The target is a DsrH/TusB family sulfur metabolism protein from Methylicorpusculum, and the sequence used may be one domain of it. The site spans a helical surface with neighbouring strands and loops, and mixes hydrophobic and charged side chains.

Target sequence: MLHLVFESSPEPIVLERIDKGDDVVFIGMSVQRLISQAFKEKIRGLSKEIKWYALQDALLIHGIQPSEFPDNIEVIGYLDLIRLTTVNEVIHSWS

The binder is an antibody Fv with a heavy chain (HC) and a light chain (LC).

Starting design: VH: QVQLVQSGAEVRKPGASVKVSCKASGDTSTDYLISWVRQAPGQGLEWMGSIDPVYGAAAYAQKFQGRVTITADESTSTAYMELSSLRSEDTAIYYCARQVIFKHPFPSWGKGTLVTVSS VL: DIQMTQSPSTLSASIGDRVTITCRASEGIKKKVAWYQQKPGKAPKLLIYKASTLESGAPSRFSGSGSGTDFTLTISSLQPDDFATYYCQQTLVEFLTFGGGTKLEIK

Structure prediction before any mutation:
């Protein structure tokens, strides 16, 4: 399943709905969450089979440097994002 | 293991268009993009754009937006780059290269296609 | 755009020398750097990715290091076959930028 996380929603529900093998992309204001210590600790407790991504345009808009978040979060562009939408049968947007 | 075979050298007049092809063989993996990089004589490498050959979506460098069109024909494993409104400064070697999706290096390159723009 | 600044633009060295080429990114890119070798009339060849991982088939005398904004390519003992131009590339995102190149000439 592909999760598109648009807002800075700190929803424990979003993190509880993610399962192993899922792809998670942070888009928009939600990238601000990536630098939170609480978030870093939460994802450490989740399955290593979850794949984490952040859209570069969102990072640039919010002034977030890649060095400020964990290395297991890949920075991606639009072609990478489009590929994620084509390889996932189910897509859920969180706003 | 993968080979990228490019079309032959081209000569064009200013104002014309050119279309260069890049055929992939040997590896049927879909975990890559096809990218176009040019190199003018004595100059460095300049990324022009990329295409996802499975989905057909393309992205372009701002400098080339509006003049370059990148397409793919999945049935023939061939990508195409068309550059329009040619100028003498478009004289260059045009490379296609496989780009690893999500990671973005270029492990495989075509041999290049020389495009010469002269009166 | 992430700008990649390479130095020096030209480097002269003798066979057997230890050679170092540098690349600086305009913003932090972690270890998302690739290095390429290009010989005259040939396509570029990937040597190193993720700043320090040697590509399969690349000679072990090549090594890379760095993180953040400052990166180096090192040739431990220069060989005649290493006479070429070297390029760095940011690999953080698909909107790609290359360094201006370093031409390595044999003294």
């Amino acid at each position: 399943m592909l999760h598109l996380v648009f807002e800075s929603s700190p929803e424990p529900i979003v993190l509880e709905r993610i399962d192993k093998g899922d792809d998670v992309v942070f888009i928009g204001m939600s990238v601000q969450r990536l630098i939170s210590q609480a978030f870093k600790e939460k994802i450490r407790g989740l399955s290593k089979e979850i794949k984490w991504y952040a859209l570069q345009d969102a990072l640039l808009i919010h002034g977030i440097q890649p060095s400020e978040f964990p290395d297991n979060i890949e920075v991606i562009g639009y072609l990478d994002l489009i590929r994620l939408t084509t390889v996932n049968e189910v897509i859920h947007s969180w706003s | 293991q993968v080979q990228l075979v490019q079309s032959g050298a081209e000569v064009r007049k200013p104002g014309a268009s050119v279309k260069v092809s890049c055929k992939a063989s040997g590896d049927t993996s879909t975990d890559y993009l096809i990218s176009w990089v040019r190199q003018a004589p004595g100059q460095g490498l300049e990324w022009m754009g990329s295409i996802d050959p499975v989905y057909g979506a393309a992205a372009y460098a701002q400098k080339f937006q509006g003049r370059v069109t990148i397409t793919a024909d999945e049935s023939t494993s061939t990508a195409y780059m068309e550059l329009s409104s040619l100028r003498s400064e478009d004289t260059a070697i045009y490379y296609c290269a496989r780009q690893v999706i999500f990671k973005h290096p270029f492990p495989s390159w075509g041999k290049g296609t020389l495009v010469t723009v002269s009166s | 755009d992430i700008q990649m600044t390479q130095s020096p633009s030209t480097l002269s060295a003798s066979i057997g020398d230890r050679v170092t080429i540098t690349c600086r990114a305009s913003e932090g890119i972690k270890k998302k750097v690739a290095w390429y070798q290009q010989k005259p009339g040939k396509a570029p060849k990937l040597l190193i990715y993720k700043a320090s991982t040697l590509e399969s088939g690349a000679p072990s005398r090549f090594s890379g290091s760095g993180s953040g904004t400052d990166f180096t390519l090192t040739i431990s003992s220069l060989q005649p076959d290493d006479f070429a131009t070297y390029y760095c590339q940011q690999t953080l995102v698909e909107f790609l930028t290359f360094g201006g190149g370093t031409k390595l000439e044999i003294k």

Numbering is sequential along each chain. Binder residues carry an HC or LC prefix, and unprefixed residues belong to the target. Structures and binding changes alike are computed predictions, not measurements.

Initially, the HC loops cover the helical stretch from L79 to T86, while the LC loops reach Q56, P66 and the acidic D71 and E74. Each round edits the best design so far, called the reference, and is compared with it.

## Round 1: HC 102

Predicted affinity after HC F102->G stands far below that of the reference. In the starting design, this CDR-H3 phenylalanine packs against Y53, D80 and L84, and its backbone hydrogen-bonds to D80. With glycine, no reliable binding pose emerges. Losing the ring and loosening the backbone plausibly removes an anchor for the loop. The edit is dropped.

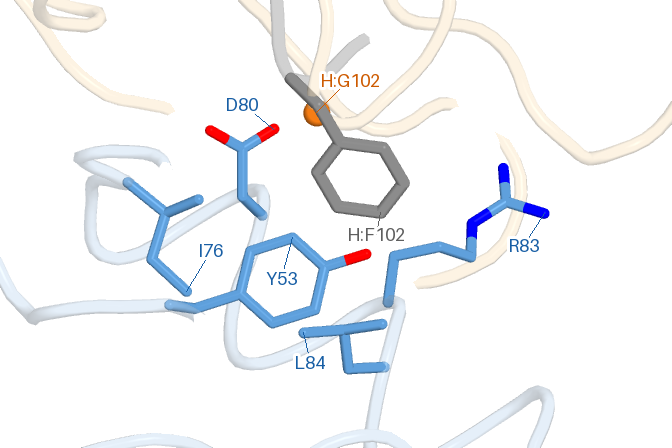
HC F102->G near target Y53, D80 and L84, with the old side chain gray, the new one orange and target residues blue, as in all close-ups. Throughout, dashed lines are the polar contacts of just the one model drawn; some don't hold up in repeat predictions, and the text doesn't count them.

## Round 2: HC 30 and 58

Incorporating HC T30->Y + HC A58->I is predicted to leave affinity about the same. HC 30, in CDR-H1, hydrogen-bonds to R83 through its backbone, which tyrosine preserves. HC 58, in CDR-H2, only grazes L79 as either alanine or isoleucine. HC I101 picks up packing on D80, but neither enlarged side chain finds a new partner. The reference is unchanged.

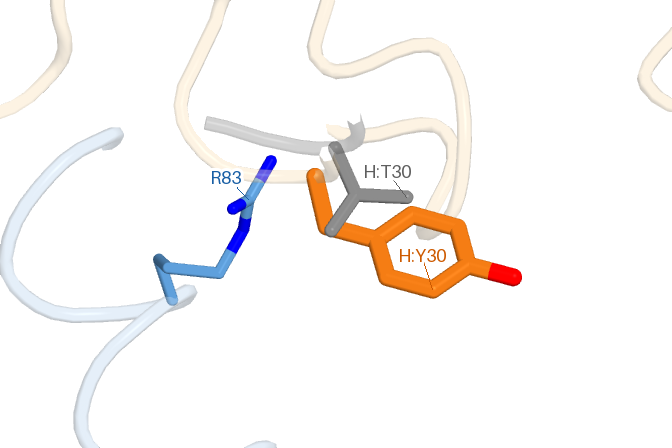
HC T30->Y beside target R83.

## Round 3: HC 104

Against the reference, HC H104->R likely wins on predicted binding. The CDR-H3 histidine hydrogen-bonds to D80. Arginine forms a salt bridge there and also hydrogen-bonds to the backbone of V75. Its greater reach and dependable positive charge appear to suit a spot where a carboxylate lies near an accessible backbone. This variant becomes the reference.

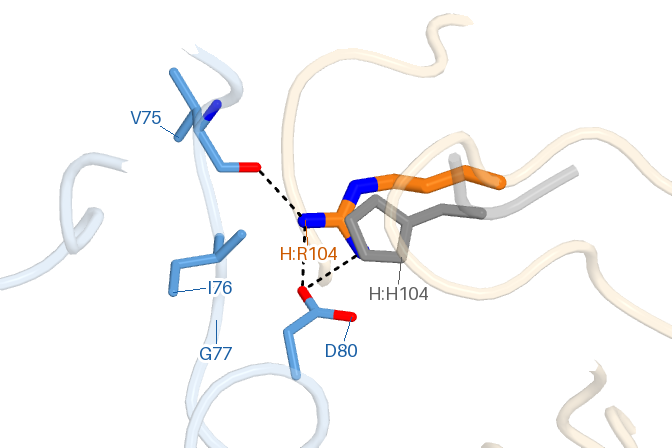
HC H104->R with target V75 and D80.

## Round 4: HC 59 and 102

Computed affinity after HC A59->W + HC F102->K falls far below that of the reference. HC A59 in CDR-H2 packs on L79, and HC F102 on Y53, D80 and L84. The double variant cannot be placed on the target with confidence. Tryptophan may crowd L79, and lysine may be a poor substitute for an aromatic ring despite the nearby D80. Their effects cannot be separated, and both are dropped.

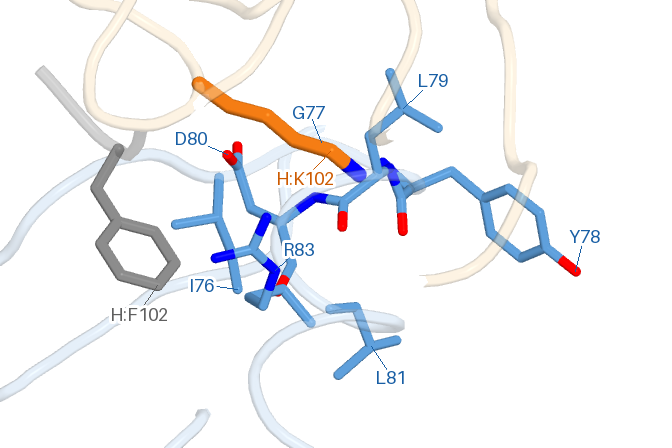
HC F102->K near target L79, D80 and R83, with the variant laid onto the earlier design's pose.

## Round 5: LC 92

Incorporating LC L92->H is expected to reduce affinity. This CDR-L3 position packs on P66 and V75 before and after, so the contacts alone do not explain the loss. Both partners are nonpolar, and a polar imidazole probably matches them less well than leucine does. Leucine stays.

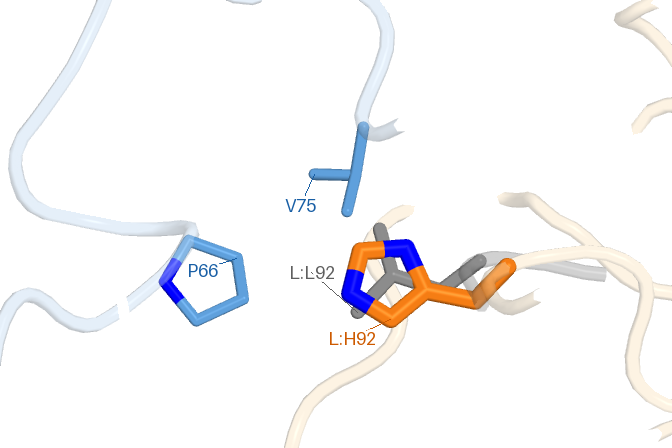
LC L92->H with target P66 and V75.

## Round 6: HC 52 and LC 93

Against the reference, HC D52->M + LC V93->L likely ties on predicted binding. In CDR-H2, methionine trades the salt bridge to R83 for packing on I82, while the CDR-L3 leucine rests on Q56 as valine does.

HC D31 takes over the salt bridge to R83, and HC I101 adds packing on L79 and D80. Three other contacts disappear: the HC T30 hydrogen bond to R83, HC F102 packing on Y53, and the HC K103 salt bridge to E74. These shifts may roughly cancel, and they suggest that R83 can accept an acidic partner from either loop. Neither edit is kept.

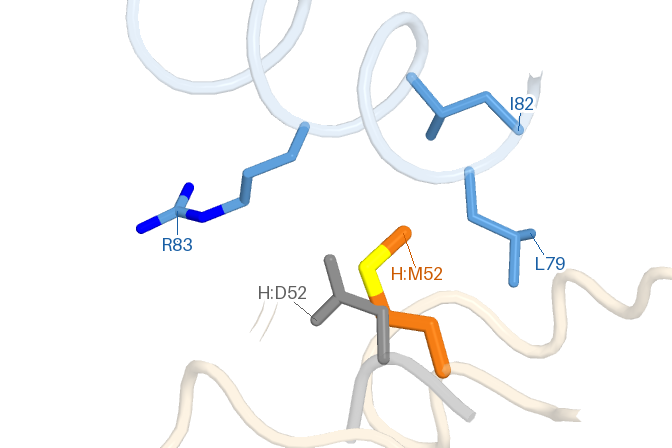
HC D52->M near target I82 and R83.

## Round 7: HC 55

Predicted affinity after HC Y55->F stands level with that of the reference. The CDR-H2 tyrosine packs on R83 and T86 and hydrogen-bonds to T86. Phenylalanine keeps only the T86 packing, so tyrosine's extra contacts seem to bring little net benefit. The reference is retained.

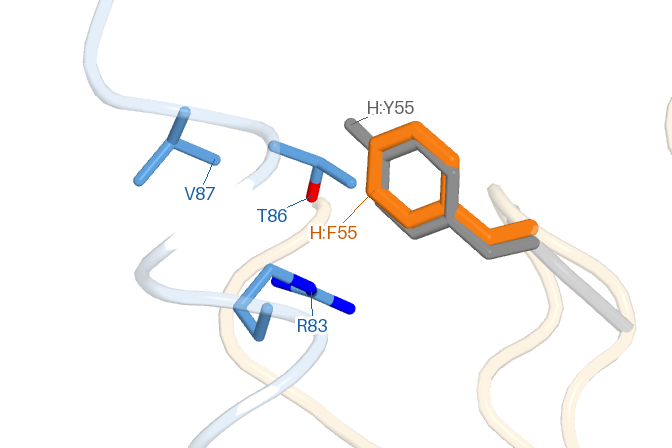
HC Y55->F near target R83 and T86.

## Round 8: HC 33

Incorporating HC L33->P is predicted to reduce affinity sharply. This CDR-H1 leucine makes only marginal contact with L79 in the reference, yet the proline variant has no dependable pose. So small a contact hardly accounts for the loss. More likely, proline's constrained backbone and missing amide hydrogen disturb the base of the loop. The edit is discarded.

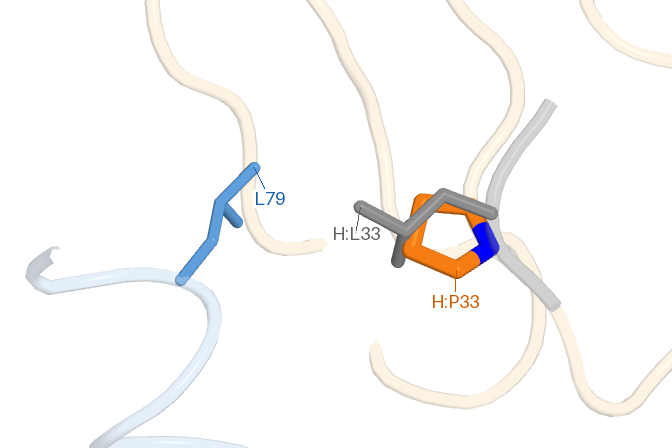
HC L33->P beside target L79.

## Round 9: LC 30 and 95

Against the reference, LC K30->R + LC F95->W likely wins on predicted binding. The CDR-L1 lysine hydrogen-bonds to the backbones of P66, F69 and P70 and packs on P66, S67 and F69. Arginine bonds to the backbones of P70 and I73, packs on P66 and D71, and forms a salt bridge with D71.

In CDR-L3, phenylalanine only brushes Q56, whereas the larger tryptophan packs on Q56, D57 and L60. HC F102 meanwhile loses its packing on Y53. Better charge pairing, broader aromatic contact or both could explain the gain. The two edits are carried forward together.

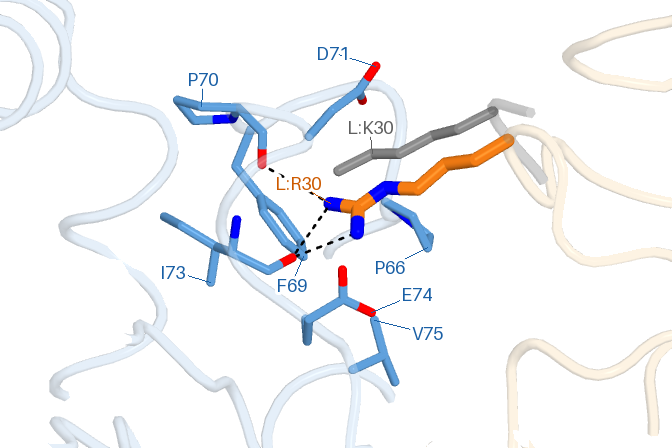
LC K30->R with target P66, P70, D71 and I73.

## Round 10: HC 55 and LC 30

Modelled affinity after HC Y55->T + LC R30->M is about level with that of the reference. Threonine packs on I82, R83 and T86 but lacks the hydrogen bond to T86. Methionine packs on P66, S67 and D71, giving up arginine's salt bridge and backbone hydrogen bonds.

Elsewhere, HC V54 gains packing on R83, HC A57 on I82 and HC F102 on Y53, while HC L33 leaves L79. Either the polar contacts of LC R30 matter little or the added packing offsets their loss. The pair is not adopted.

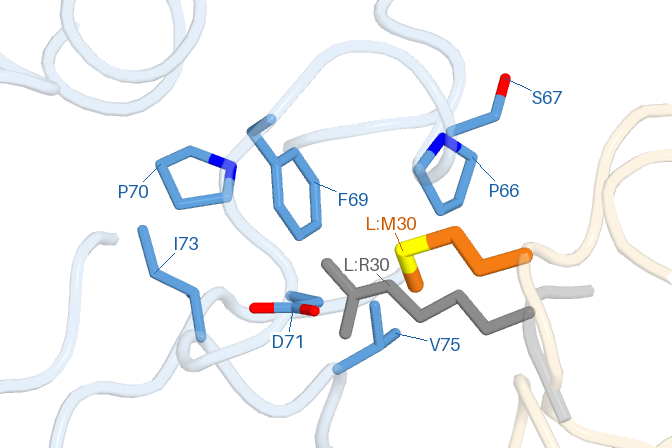
LC R30->M near target P66, S67 and D71.

## Round 11: LC 28

Incorporating LC G28->R is not expected to alter affinity appreciably. The CDR-L1 glycine lies just within reach of P66. Arginine packs on S67, and HC A57 gains contact with I82. The new charge finds no acidic partner, which may be why it adds little. Glycine stays.

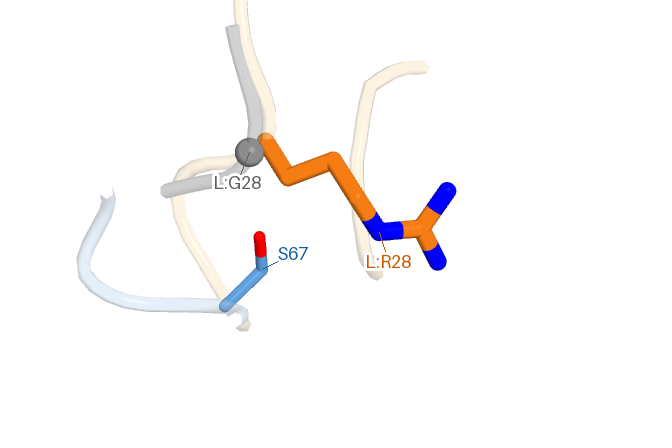
LC G28->R beside target S67.

## Round 12: HC 101

Against the reference, HC I101->D likely loses on predicted binding, and by a wide margin. The CDR-H3 isoleucine packs on R83. Aspartate might seem a natural partner for that arginine, but it holds no stable target contact. The neighbouring HC F102 also loses its backbone hydrogen bond to D80, although HC Y32 gains one to R83. The position appears to need nonpolar bulk, and a carboxylate may be repelled by D80. The edit is dropped.

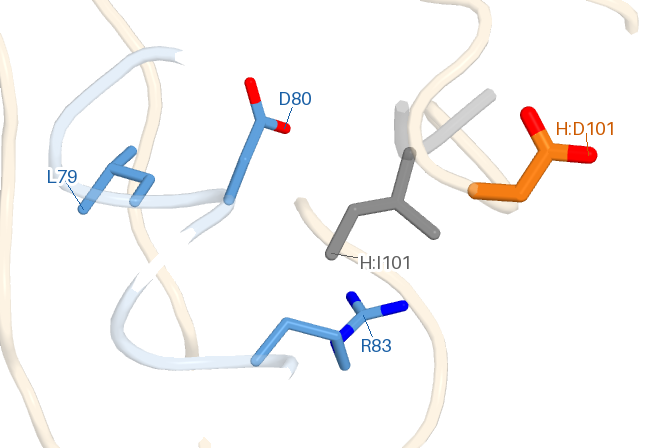
HC I101->D near target L79, D80 and R83.

## Round 13: HC 50

Predicted affinity after HC S50->F stands far below that of the reference. Serine, at the start of CDR-H2, scarcely reaches L79, and phenylalanine packs against it. Packing also appears for HC V54 on R83, HC Y55 on I82 and HC F102 on Y53.

However, HC L33 loses L79, and two backbone hydrogen bonds break: HC F102 to D80 and LC E94 to Q56. The ring may act as a wedge that shifts the surrounding loops, so that added packing comes at the expense of fit. Serine stays.

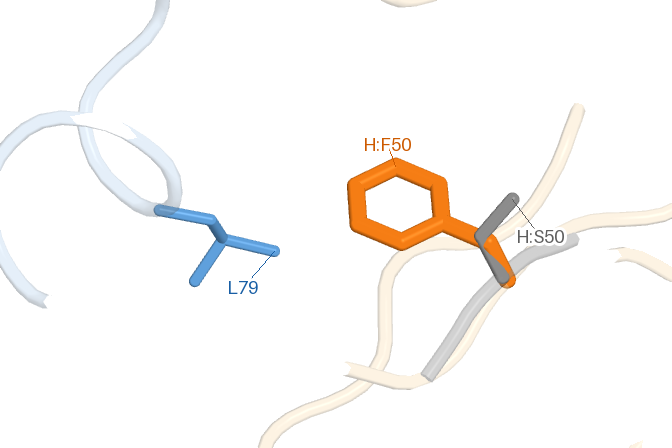
HC S50->F beside target L79, with the old binder laid onto the new pose.

## Round 14: HC 58 and LC 27

Incorporating HC A58->L + LC E27->T is predicted to make little difference to affinity. Leucine only skims Y78 and L79, much as isoleucine skims L79 in round 2. In CDR-L1, threonine replaces faint contacts with Q65 and P66 by a hydrogen bond to Q65. HC D52 gains packing on R83, while HC Y55 loses its hydrogen bond to T86. Both edited positions seem peripheral, and the reference stands.

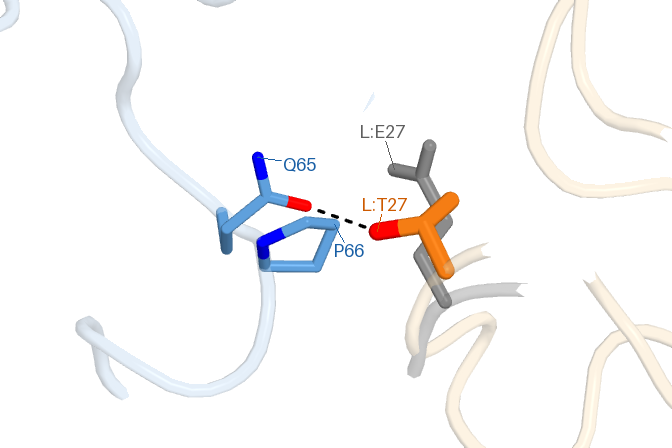
LC E27->T near target Q65 and P66.

## Round 15: HC 101 and 102

Against the reference, HC I101->D + HC F102->N likely loses heavily on predicted binding. Aspartate again fails to hold any contact in place of the packing on R83. Asparagine only grazes E74 and D80, without phenylalanine's packing on D80 and L84 or its backbone hydrogen bond to D80.

New hydrogen bonds from HC Y32 to R83 and from LC R30 to the D71 backbone accompany the loss of the one from HC T30 to R83. Because HC I101->D alone is predicted to be very costly, the asparagine's share is unknown. Both edits are discarded.

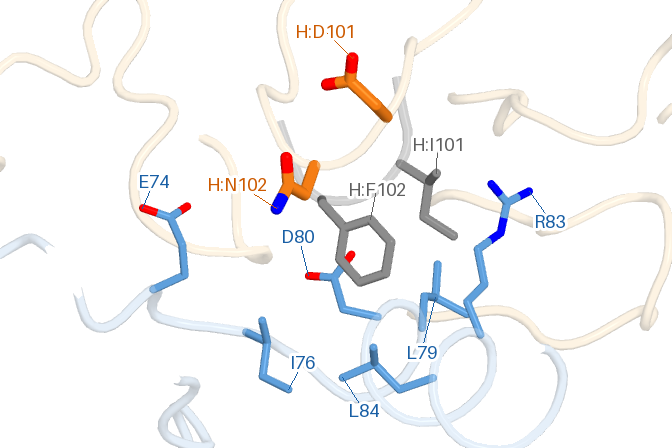
HC I101->D + HC F102->N near target E74, D80, R83 and L84.

## Round 16: HC 55

Predicted affinity after HC Y55->N stands above that of the reference. Asparagine keeps both the hydrogen bond and the packing with T86 while giving up contact with R83. HC V54 now packs on R83, and HC A57 on I82.

A smaller side chain may let CDR-H2 settle closer to the helix. Phenylalanine keeps the bulk and loses the hydrogen bond, while threonine, tried only alongside another edit, allows the same neighbouring contacts without that bond. Of the residues tried, only asparagine combines small size with the bond. The edit is kept.

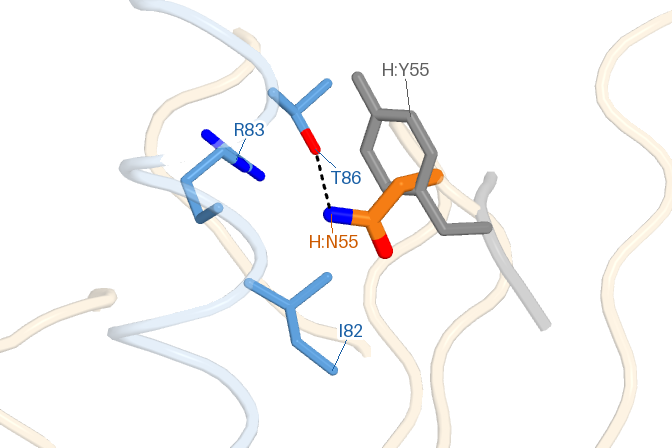
HC Y55->N with target I82, R83 and T86.

## The final design and what the target favors

The best design is the round 16 variant, which carries HC Y55->N + HC H104->R + LC K30->R + LC F95->W. Its interface is confidently modelled, and its predicted binding is far better than that of the starting design.

Final design: VH: QVQLVQSGAEVRKPGASVKVSCKASGDTSTDYLISWVRQAPGQGLEWMGSIDPVNGAAAYAQKFQGRVTITADESTSTAYMELSSLRSEDTAIYYCARQVIFKRPFPSWGKGTLVTVSS VL: DIQMTQSPSTLSASIGDRVTITCRASEGIRKKVAWYQQKPGKAPKLLIYKASTLESGAPSRFSGSGSGTDFTLTISSLQPDDFATYYCQQTLVEWLTFGGGTKLEIK

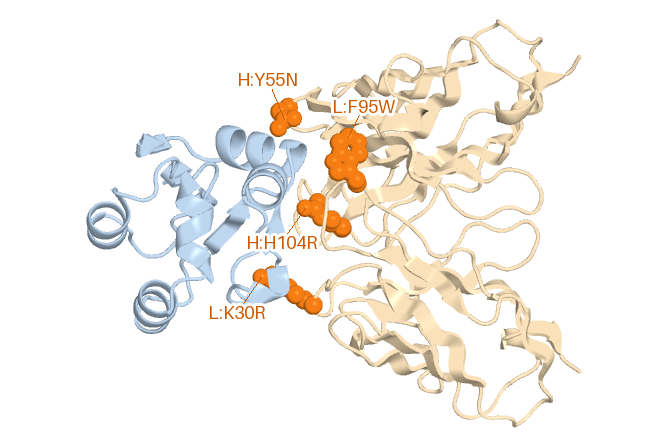
The whole final complex, with the target pale blue, the binder pale orange and side chains that differ from the start as orange spheres.

The predictions favor a CDR-H3 that combines nonpolar packing with positive charge: isoleucine at HC 101 against R83, an aromatic ring at HC 102 against Y53, D80 and L84, and arginine at HC 104 for D80 and the V75 backbone. In CDR-H2, they favor a small hydrogen-bonding residue at HC 55 facing T86. HC D52 pairs with R83, though HC D31 may be able to substitute.

On the light chain, they favor a nonpolar residue at LC 92 over P66 and V75. Arginine at LC 30 and tryptophan at LC 95 are supported only as a pair, and the final model shows no clear target contact for the tryptophan. HC 30, HC 58, LC 27, LC 28 and LC 93 tolerate the edits tried without evident gain.

The predictions argue against an acid at HC 101, removal of the ring at HC 102, proline at HC 33 and histidine at LC 92. They also disfavor bulky rings facing L79, clearly at HC 50 and possibly at HC 59.